# Reading a Nanobody Interface on Dynein Light Chain

What does the binder meet on this target? It covers one face of a helix where acidic side chains sit beside an arginine, and it reaches the loop that follows and a nearby strand edge. The target is dynein light chain, a small protein best known as part of the dynein motor complex. The binder is a nanobody, whose three variable loops are called CDR1, CDR2 and CDR3.

Structures and outcomes here are computed; none is a laboratory measurement.

Target sequence: MIRDCDMSEEMQKEAVQQAERAVELHTVEKDIAQYIKKQFDKKYSPPWHCIVGQNFGSYVTHESNHFIYFYVGNLAILLFKTG

Starting binder: QVQLVESGGGLVRTGGSLRLSCAASGSLSKHSLTKWYRQAPGLQREWIATITSKGRTFYASSVEGRFTGSRENEETVYLYLNNLEPEDTAVYYCEVKDLDTEESYWGQGTQVTVSS

This is the structural model for those sequences.
């Protein structure tokens, strides 16, 4: 479920796909975040940043069109690029 | 091609329990997510649980502590519904998403009715 998005539809789709794969492959939230960040660095221009957890606040500055905040299950995922 | 069948729904009194099953047949990759949803009349479909291929579970706050998902094997996932309330009355659906192909498969749903 996408809660907040400044990102192309193609990137949104990629973010959700990589997050679902990350959750399938890893159980520790840090490893999930690392997986997603690394896939985005590889496919798009670095540097990307990813935060994964069930309950956190955030306030970040990001590049235009390079921010998404969404859920896989009840796990919150923040993914954005700086630059 | 994957076919999904939900079963285990029925009529139960408040406080009762049911076990739903989601059985998949056909070729799935080894990486998949099974998701449970429910839809009451006149309401939007609500996500309630996700079970990974390795058995990790996630729950919506509305059902956490009362519903339990478990994976029986590669083909079958259960959802145990405990302490049922009239508000849990809905058609329950499973979705299986194959993470290699990005295809989603849906069952036809199973009715759960909770009477007072």
């Amino acid at each position: 479920m996408i809660r907040d998005c400044d990102m192309s539809e193609e990137m949104q789709k990629e973010a959700v796909q990589q997050a679902e794969r990350a959750v399938e492959l890893h159980t520790v939230e840090k490893d999930i975040a690392q997986y997603i960040k690394k896939q985005f660095d590889k496919k798009y221009s670095p540097p990307w940043h990813c935060i994964v957890g069930q309950n956190f606040g955030s306030y970040v500055t990001h590049e235009s069109n390079h921010f998404i905040y969404f859920y896989v299950g009840n796990l919150a995922i923040l993914l954005f690029k700086t630059g | 091609q994957v076919q999904l069948v939900e079963s285990g729904g029925g009529l139960v009194r408040t406080g009762g329990s049911l076990r739903l099953s989601c059985a998949a047949s056909g070729s799935l990759s080894k990486h998949s997510l099974t998701k449970w949803y429910r839809q009451a009349p006149g309401l939007q479909r609500e996500w309630i649980a996700t079970i990974t291929s390795k058995g990790r579970t996630f729950y919506a706050s509305s059902v956490e502590g009362r519903f339990t998902g478990s994976r029986e094997n590669e083909e079958t996932v259960y959802l145990y519904l405990n302490n049922l309330e009239p508000e849990d009355t809905a058609v329950y659906y499973c979705e299986v998403k194959d993470l290699d192909t990005e295809e989603s498969y849906w069952g036809q749903g199973t009715q759960v009715t909770v009477s007072s």

Binder residues are numbered sequentially along the chain. In the starting model, Lys35 and Lys97 form salt bridges with the target's Glu20, while CDR2 gathers around the target's Glu24. This design is the first template; a mutation joins the template only when the trial says so.

## 1. Trial at positions 58, 100 and 102

Q: Phe58 (CDR2) packs on the target's Val23 and Gly73. In CDR3, Asp100 grazes Arg21, and Glu102 forms a salt bridge with Arg21 despite lying near the like-charged Glu20. Identify the impact on binding strength of leucine in place of Phe58, arginine in place of Asp100 and tyrosine in place of Glu102.

A: Binding strength is predicted to decrease, and the template stays. Tyr102 gains a hydrogen bond to Arg21 but gives up the salt bridge, Leu58 makes only light contacts, and Arg100 makes none that last. Perhaps the smaller, non-aromatic Leu58 covers the target less well.

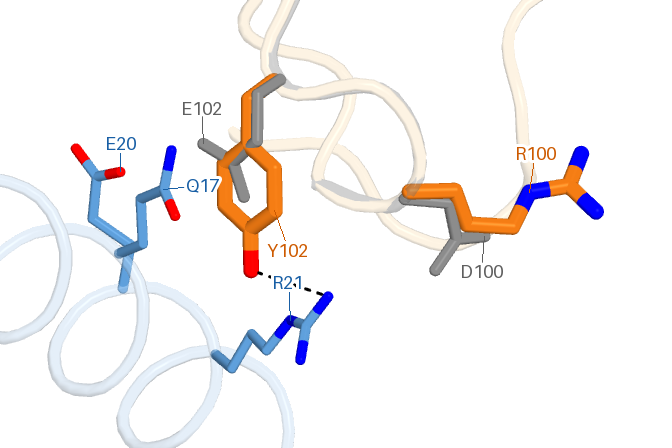
Binder mutations to Tyr102 and Arg100 in orange, the old side chains in gray, and the target's Gln17, Glu20 and Arg21 in blue. In every panel, a dashed line is a polar contact in that particular model; only those that persist from model to model count as bonds in the text.

## 2. Trial at positions 32, 53 and 100

Q: Ser53 (CDR2) hydrogen-bonds to the target's Glu24 through both backbone and side chain. Ser32 (CDR1) and Asp100 (CDR3) only brush Glu24 and Arg21. Classify threonine in place of Ser32, valine in place of Ser53 and asparagine in place of Asp100 as affinity-enhancing, affinity-reducing or neutral.

A: Affinity-reducing by prediction, and by a wide margin; the template stays. The model finds no trustworthy placement for this variant, so its contacts can't be read. One plausible factor is that valine has no hydroxyl to hydrogen-bond with Glu24.

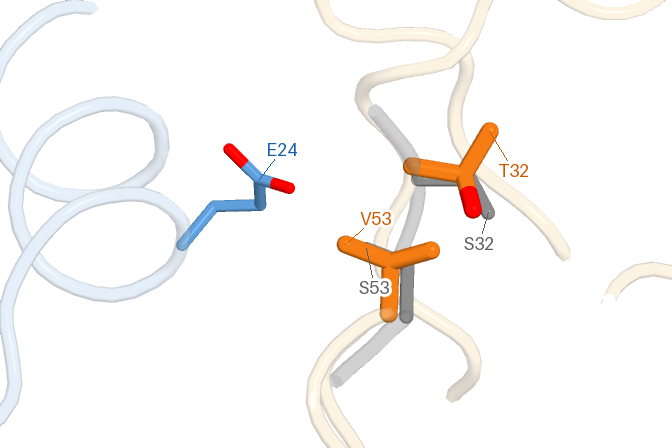
Binder mutations to Val53 and Thr32, with the target's Glu24.

## 3. Trial at positions 53 and 54

Q: Ser53 is as before, and its CDR2 neighbour Lys54 uses its side chain to hydrogen-bond to the backbone of the target's Glu24. What's the likely effect of glycine in place of Ser53 and arginine in place of Lys54?

A: Likely a gain in binding, and both mutations join the template. Gly53 keeps the backbone hydrogen bond to Glu24. Arg54 packs against Glu24 while its side chain hydrogen-bonds to the backbone of Leu25. Arginine's broad, positive head probably suits this acidic spot, though the two mutations were not separated.

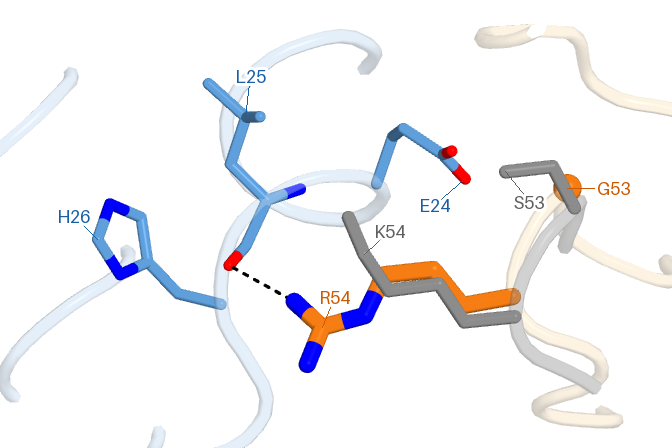
Binder mutations to Arg54 and Gly53, with the target's Glu24, Leu25 and His26.

## 4. Trial at positions 33 and 54

Q: Leu33 (CDR1) packs on the target's Glu20, and Arg54 has the contacts just described. Is serine in place of Leu33, together with lysine in place of Arg54, something I'd regret ordering, binding-wise?

A: Probably; predicted binding gets far worse, so the template is unchanged. No reliable pose emerges to show why. Serine is smaller and more polar than leucine, which may cost packing, but the share owed to Lys54 is unknown.

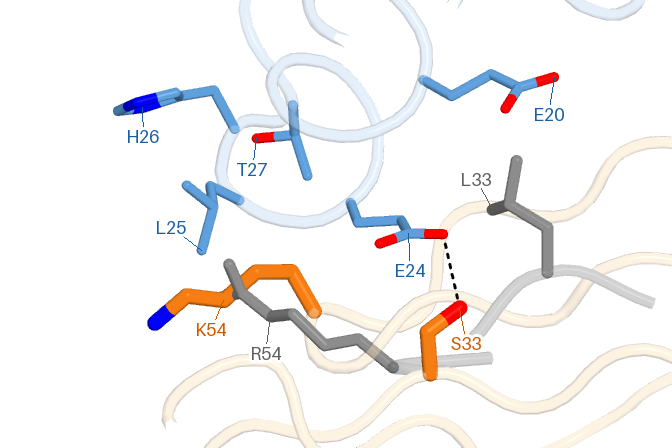
Binder mutations to Lys54 and Ser33, with the target's Glu20, Glu24, Leu25, His26 and Thr27.

## 5. Trial at positions 33, 56 and 102

Q: Leu33 packs on the target's Glu20. Arg56 (CDR2) packs on Thr27 and its side chain hydrogen-bonds to that residue's backbone. Glu102 holds its salt bridge with Arg21. Predict the consequence for target engagement of glutamate in place of Leu33, glycine in place of Arg56 and phenylalanine in place of Glu102.

A: Probably much weaker engagement; the template stands. The variant's position on the target can't be modelled with confidence. A likely contributor is Glu33, which would bring negative charge towards the acidic Glu20.

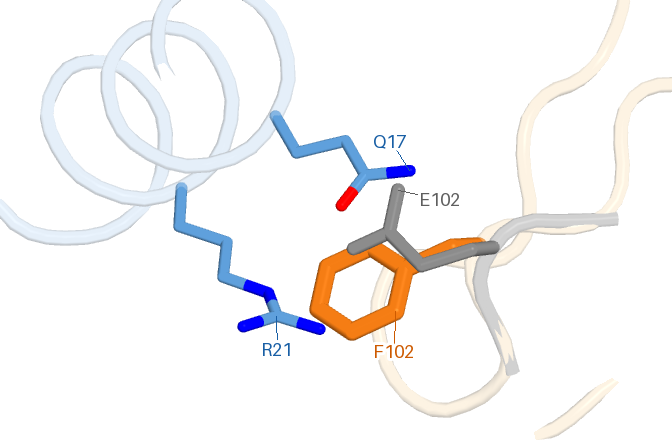
Binder mutation to Phe102, laid onto the template's pose, with the target's Gln17 and Arg21.

## 6. Trial at positions 59 and 100

Q: Tyr59 (CDR2) has slight contact with the target's Asn74, and Asp100 (CDR3) with Arg21. What verdict would you give phenylalanine in place of Tyr59 and glutamate in place of Asp100 for binding the target?

A: Neutral; predicted binding is about flat, and neither mutation is kept. Both new residues touch the target as lightly as the old ones did. That fits modest changes at the rim: one removes a hydroxyl, the other preserves a negative charge.

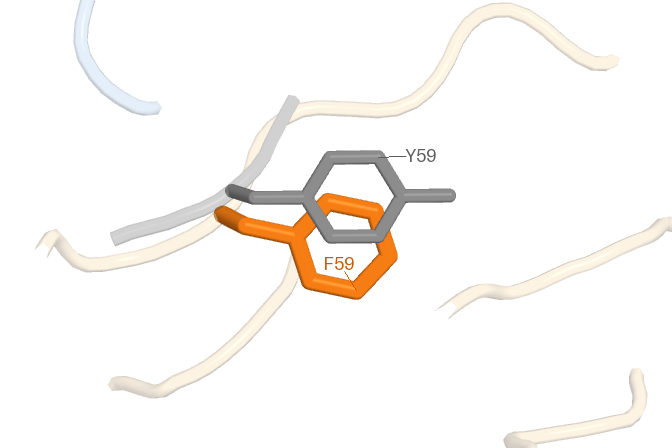
Binder mutation to Phe59, with no target residue close enough to be drawn.

## 7. Trial at positions 53, 59 and 99

Q: Gly53 gives a backbone hydrogen bond to the target's Glu24, and Tyr59 grazes Asn74. Leu99 (CDR3) packs on Glu20, Arg21 and Glu24, with a backbone hydrogen bond to Arg21. Identify the impact on binding strength of phenylalanine in place of Gly53, leucine in place of Tyr59 and isoleucine in place of Leu99.

A: Binding strength is predicted to drop sharply, and the template holds. The modelled complex is too uncertain to interpret. Phenylalanine is far bulkier than glycine, so crowding at position 53 is a reasonable suspicion.

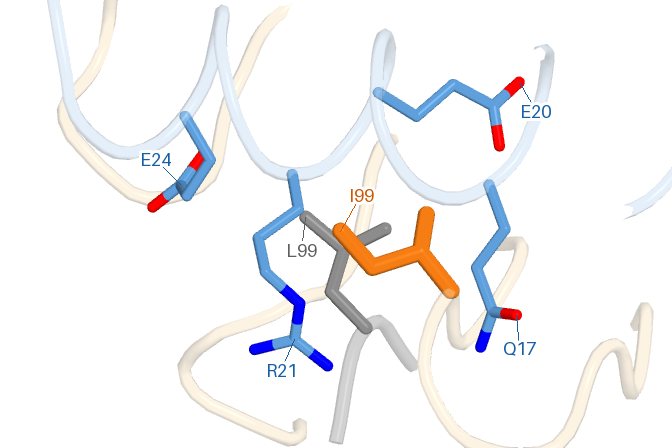
Binder mutation to Ile99, with the target's Gln17, Glu20, Arg21 and Glu24.

## 8. Trial at positions 32 and 99

Q: Ser32 brushes the target's Glu24, and Leu99 has the packing and backbone hydrogen bond just described. Classify lysine in place of Ser32 with isoleucine in place of Leu99 as affinity-enhancing, affinity-reducing or neutral.

A: Affinity-reducing, the model predicts; the template remains. Lys32 still makes only slight contact with Glu24. Ile99 keeps the hydrogen bond to Arg21 but no longer packs on Glu20. Isoleucine's different branching may fit this surface less well.

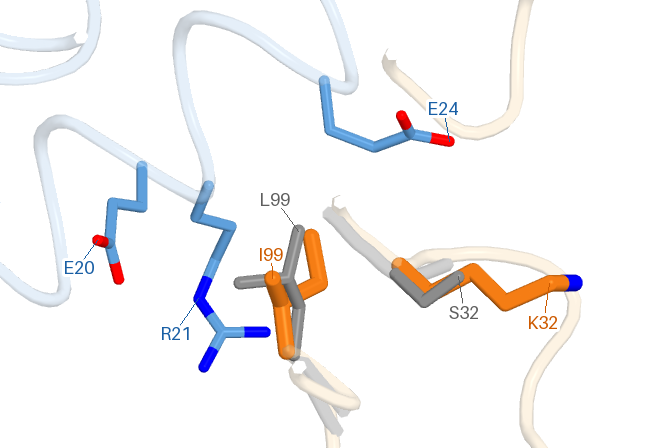
Binder mutations to Ile99 and Lys32, with the target's Glu20, Arg21 and Glu24.

## 9. Trial at positions 30, 33 and 99

Q: Lys30 (CDR1) lightly touches the target's Glu24, Leu33 packs on Glu20, and Leu99 packs along the helix. What's the likely effect of leucine in place of Lys30, isoleucine in place of Leu33 and alanine in place of Leu99?

A: Likely a large loss in binding, with no change to the template. The prediction offers no dependable set of contacts. Alanine's small side chain would probably leave much of Leu99's packing unfilled.

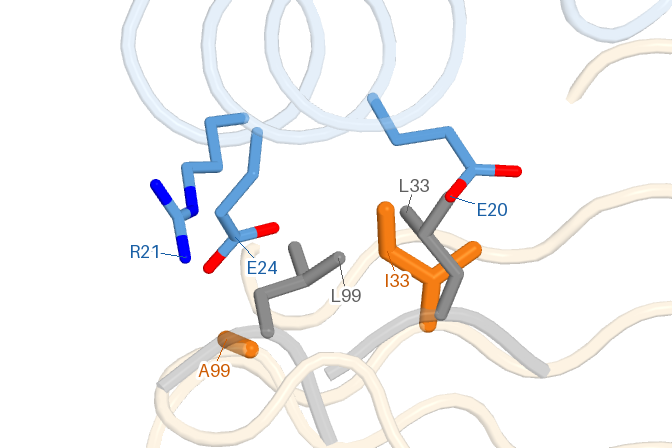
Binder mutations to Ala99 and Ile33, laid onto the template's pose, with the target's Glu20, Arg21 and Glu24.

## 10. Trial at positions 32 and 54

Q: Ser32 brushes the target's Glu24. Arg54 packs on Glu24 and hydrogen-bonds through its side chain to the backbone of Leu25. Is asparagine in place of Ser32, with isoleucine in place of Arg54, something I'd regret ordering, binding-wise?

A: Probably; predicted binding gets far worse, and the template stays put. Asn32 touches Glu24 as faintly as serine did, while Ile54 merely grazes Glu24 and Thr27. Leu99 also loses its hydrogen bond to Arg21 and its packing there. Isoleucine has neither arginine's charge nor its hydrogen-bonding ability, a likely part of the loss.

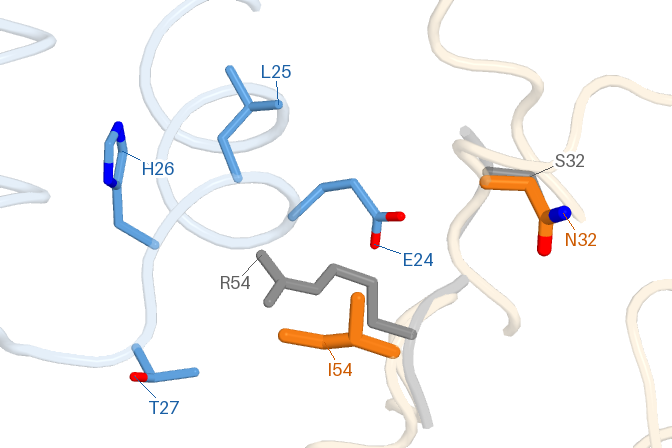
Binder mutations to Ile54 and Asn32, with the target's Glu24, Leu25, His26 and Thr27.

## 11. Trial at positions 52, 53 and 97

Q: Thr52 (CDR2) skims the target's Val23 and Glu24, Gly53 gives its backbone hydrogen bond to Glu24, and Lys97 (CDR3) forms a salt bridge with Glu20. Predict the consequence for target engagement of glycine in place of Thr52, tyrosine in place of Gly53 and arginine in place of Lys97.

A: Probably much weaker engagement; the template is retained. No firm pose is available to explain it. Arg97 keeps the positive charge, so a bulky Tyr53 may be the likelier problem.

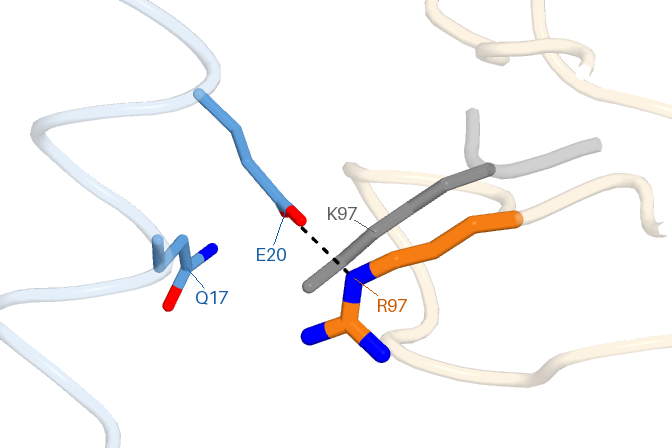
Binder mutation to Arg97, with the target's Gln17 and Glu20.

## 12. Trial at positions 52, 58 and 99

Q: Thr52 skims the target's Val23 and Glu24, Phe58 packs on Val23 and Gly73, and Leu99 packs along the helix. What verdict would you give aspartate in place of Thr52, tyrosine in place of Phe58 and tyrosine in place of Leu99?

A: Unfavourable; predicted binding goes far down, and the template survives intact. The contacts are unresolved. Asp52 would place negative charge near Glu24, so repulsion is one possible cause.

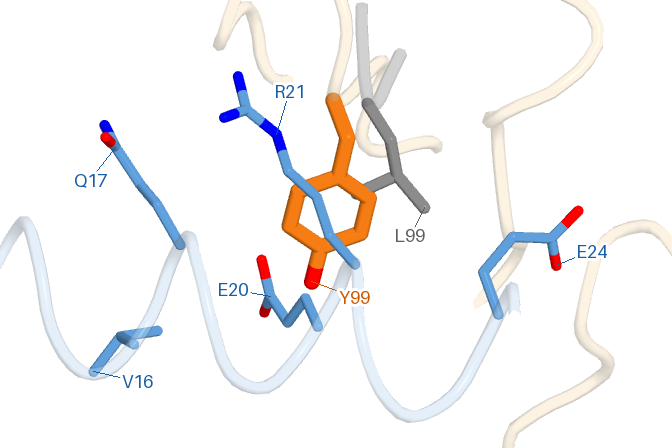
Binder mutation to Tyr99, laid onto the template's pose, with the target's Val16, Gln17, Glu20, Arg21 and Glu24.

## 13. Trial at positions 33, 35 and 58

Q: Leu33 packs on the target's Glu20, Lys35 (CDR1) forms a salt bridge with that same glutamate, and Phe58 packs on Val23 and Gly73. Identify the impact on binding strength of isoleucine in place of Leu33, methionine in place of Lys35 and asparagine in place of Phe58.

A: Binding strength is predicted to fall steeply; the template is kept. The model can't settle how this variant sits. Methionine is uncharged, so losing the salt bridge with Glu20 probably contributes.

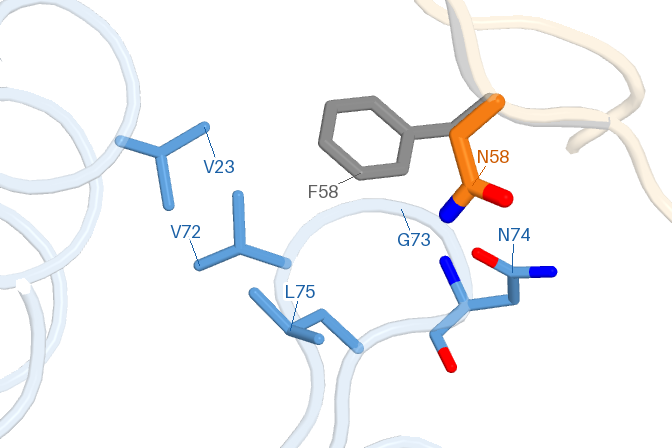
Binder mutation to Asn58, laid onto the template's pose, with the target's Val23, Val72, Gly73, Asn74 and Leu75.

## 14. Trial at positions 32, 56 and 102

Q: Ser32 brushes the target's Glu24, Arg56 packs on and hydrogen-bonds to Thr27, and Glu102 pairs with Arg21. Classify arginine in place of Ser32, tryptophan in place of Arg56 and aspartate in place of Glu102 as affinity-enhancing, affinity-reducing or neutral.

A: Affinity-enhancing by prediction, and strongly so; all three mutations join the template. The binder shifts on the target. Trp56 now packs on Val23, Val72 and Leu75, Arg32 makes a backbone hydrogen bond to Glu24, and Asp102 only grazes Arg21. A large aromatic side chain on a greasy patch is a likely benefit, but the three mutations are not isolated.

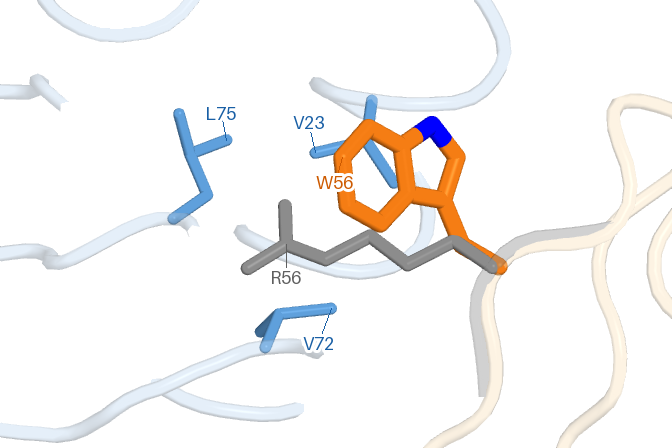
Binder mutation to Trp56, with the old binder laid onto the new pose and the target's Val23, Val72 and Leu75.

## 15. Trial at positions 33, 53 and 54

Q: In the new template, Leu33 packs on the target's Glu20 and Glu24, and Gly53 keeps its backbone hydrogen bond to Glu24. Arg54 hydrogen-bonds to Glu24 through both backbone and side chain, and packs on Glu24 and Thr27. What's the likely effect of methionine in place of Leu33, leucine in place of Gly53 and phenylalanine in place of Arg54?

A: Likely a large loss in binding, leaving the template as it was. The modelled pose is not reliable enough to assign contacts. Phe54 lacks arginine's positive charge beside Glu24, which may matter.

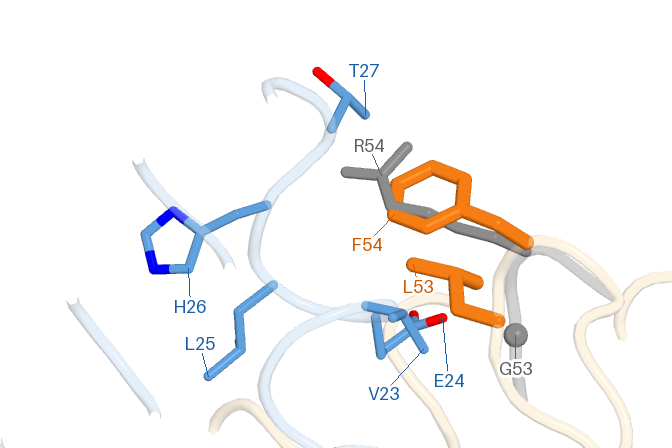
Binder mutations to Phe54 and Leu53, laid onto the template's pose, with the target's Val23, Glu24, Leu25, His26 and Thr27.

## 16. Trial at positions 52, 54 and 56

Q: Thr52 packs on the target's Glu24, Arg54 both hydrogen-bonds to and packs on it, and Trp56 covers Val23, Val72 and Leu75. Is alanine in place of Thr52, glutamate in place of Arg54 and histidine in place of Trp56 something I'd regret ordering, binding-wise?

A: Probably; predicted binding gets far worse, and the template doesn't change. The pose shifts, Glu54 finds no steady partner, and His56 packs on Thr27 instead of the greasy patch. Glu54 and the target's Glu24 carry like charges, a likely penalty.

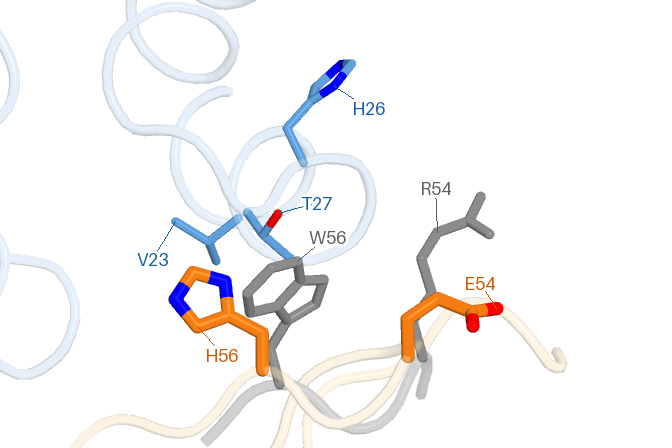
Binder mutations to His56 and Glu54, with the old binder laid onto the new pose and the target's Val23, His26 and Thr27.

## 17. Trial at positions 54, 57 and 58

Q: Arg54 hydrogen-bonds to and packs on the target's Glu24, Thr57 (CDR2) skims Val72, and Phe58 now packs on Ala19, Glu20, Val23 and Val72. Predict the consequence for target engagement of lysine in place of Arg54, glutamine in place of Thr57 and proline in place of Phe58.

A: Probably much weaker engagement, so the template is unaltered. The pose moves again: Lys54 barely meets Thr27, Gln57 has no lasting contact, and Pro58 only skims Gly73 and Asn74. Proline's smaller, non-aromatic ring probably can't replace phenylalanine's packing.

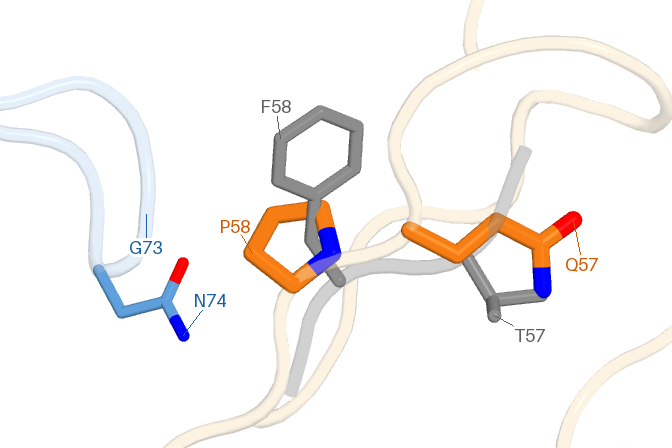
Binder mutations to Pro58 and Gln57, with the old binder laid onto the new pose and the target's Gly73 and Asn74.

## The final design

The best design is the template from trial 14, predicted to bind far better than the start. It carries Arg32, Gly53, Arg54, Trp56 and Asp102.

Final binder: QVQLVESGGGLVRTGGSLRLSCAASGSLSKHRLTKWYRQAPGLQREWIATITGRGWTFYASSVEGRFTGSRENEETVYLYLNNLEPEDTAVYYCEVKDLDTDESYWGQGTQVTVSS

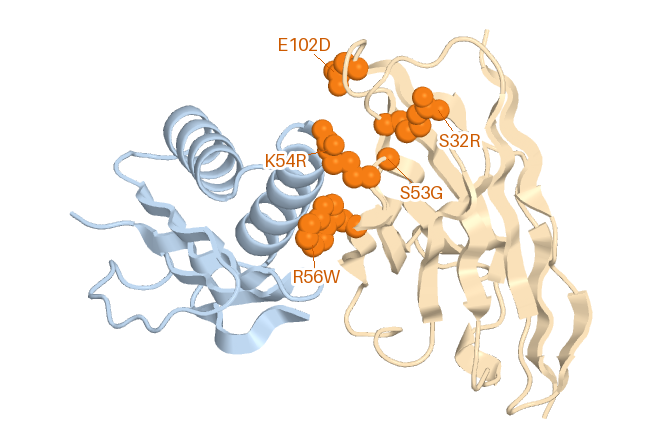
The whole final complex, with the target in pale blue, the binder in pale orange, and the side chains that differ from the start as orange spheres.

## What this target wants from a binder

What do the predictions favor? Around the target's Glu20 and Glu24, they favor positive charge: Lys35 for the salt bridge with Glu20, and Arg54 at Glu24. Lysine, isoleucine, phenylalanine and glutamate in place of Arg54 all appear in losing variants, though always with other mutations.

Against Val23, Val72 and Leu75, they favor large aromatic side chains: Trp56, with Phe58 alongside. Leu33 and Leu99 supply packing along the helix, and every substitution tried at either position belongs to a losing set. At position 53, glycine keeps the backbone hydrogen bond to Glu24, whereas variants with bulkier residues there fare far worse.

What should be avoided? Chiefly, added negative charge near Glu20 and Glu24, and small or polar replacements where the binder packs on greasy surface. The rim looks more forgiving: Phe59 and Glu100 together change almost nothing. Since no trial changes one residue alone, each of these is a preference to test, not a rule.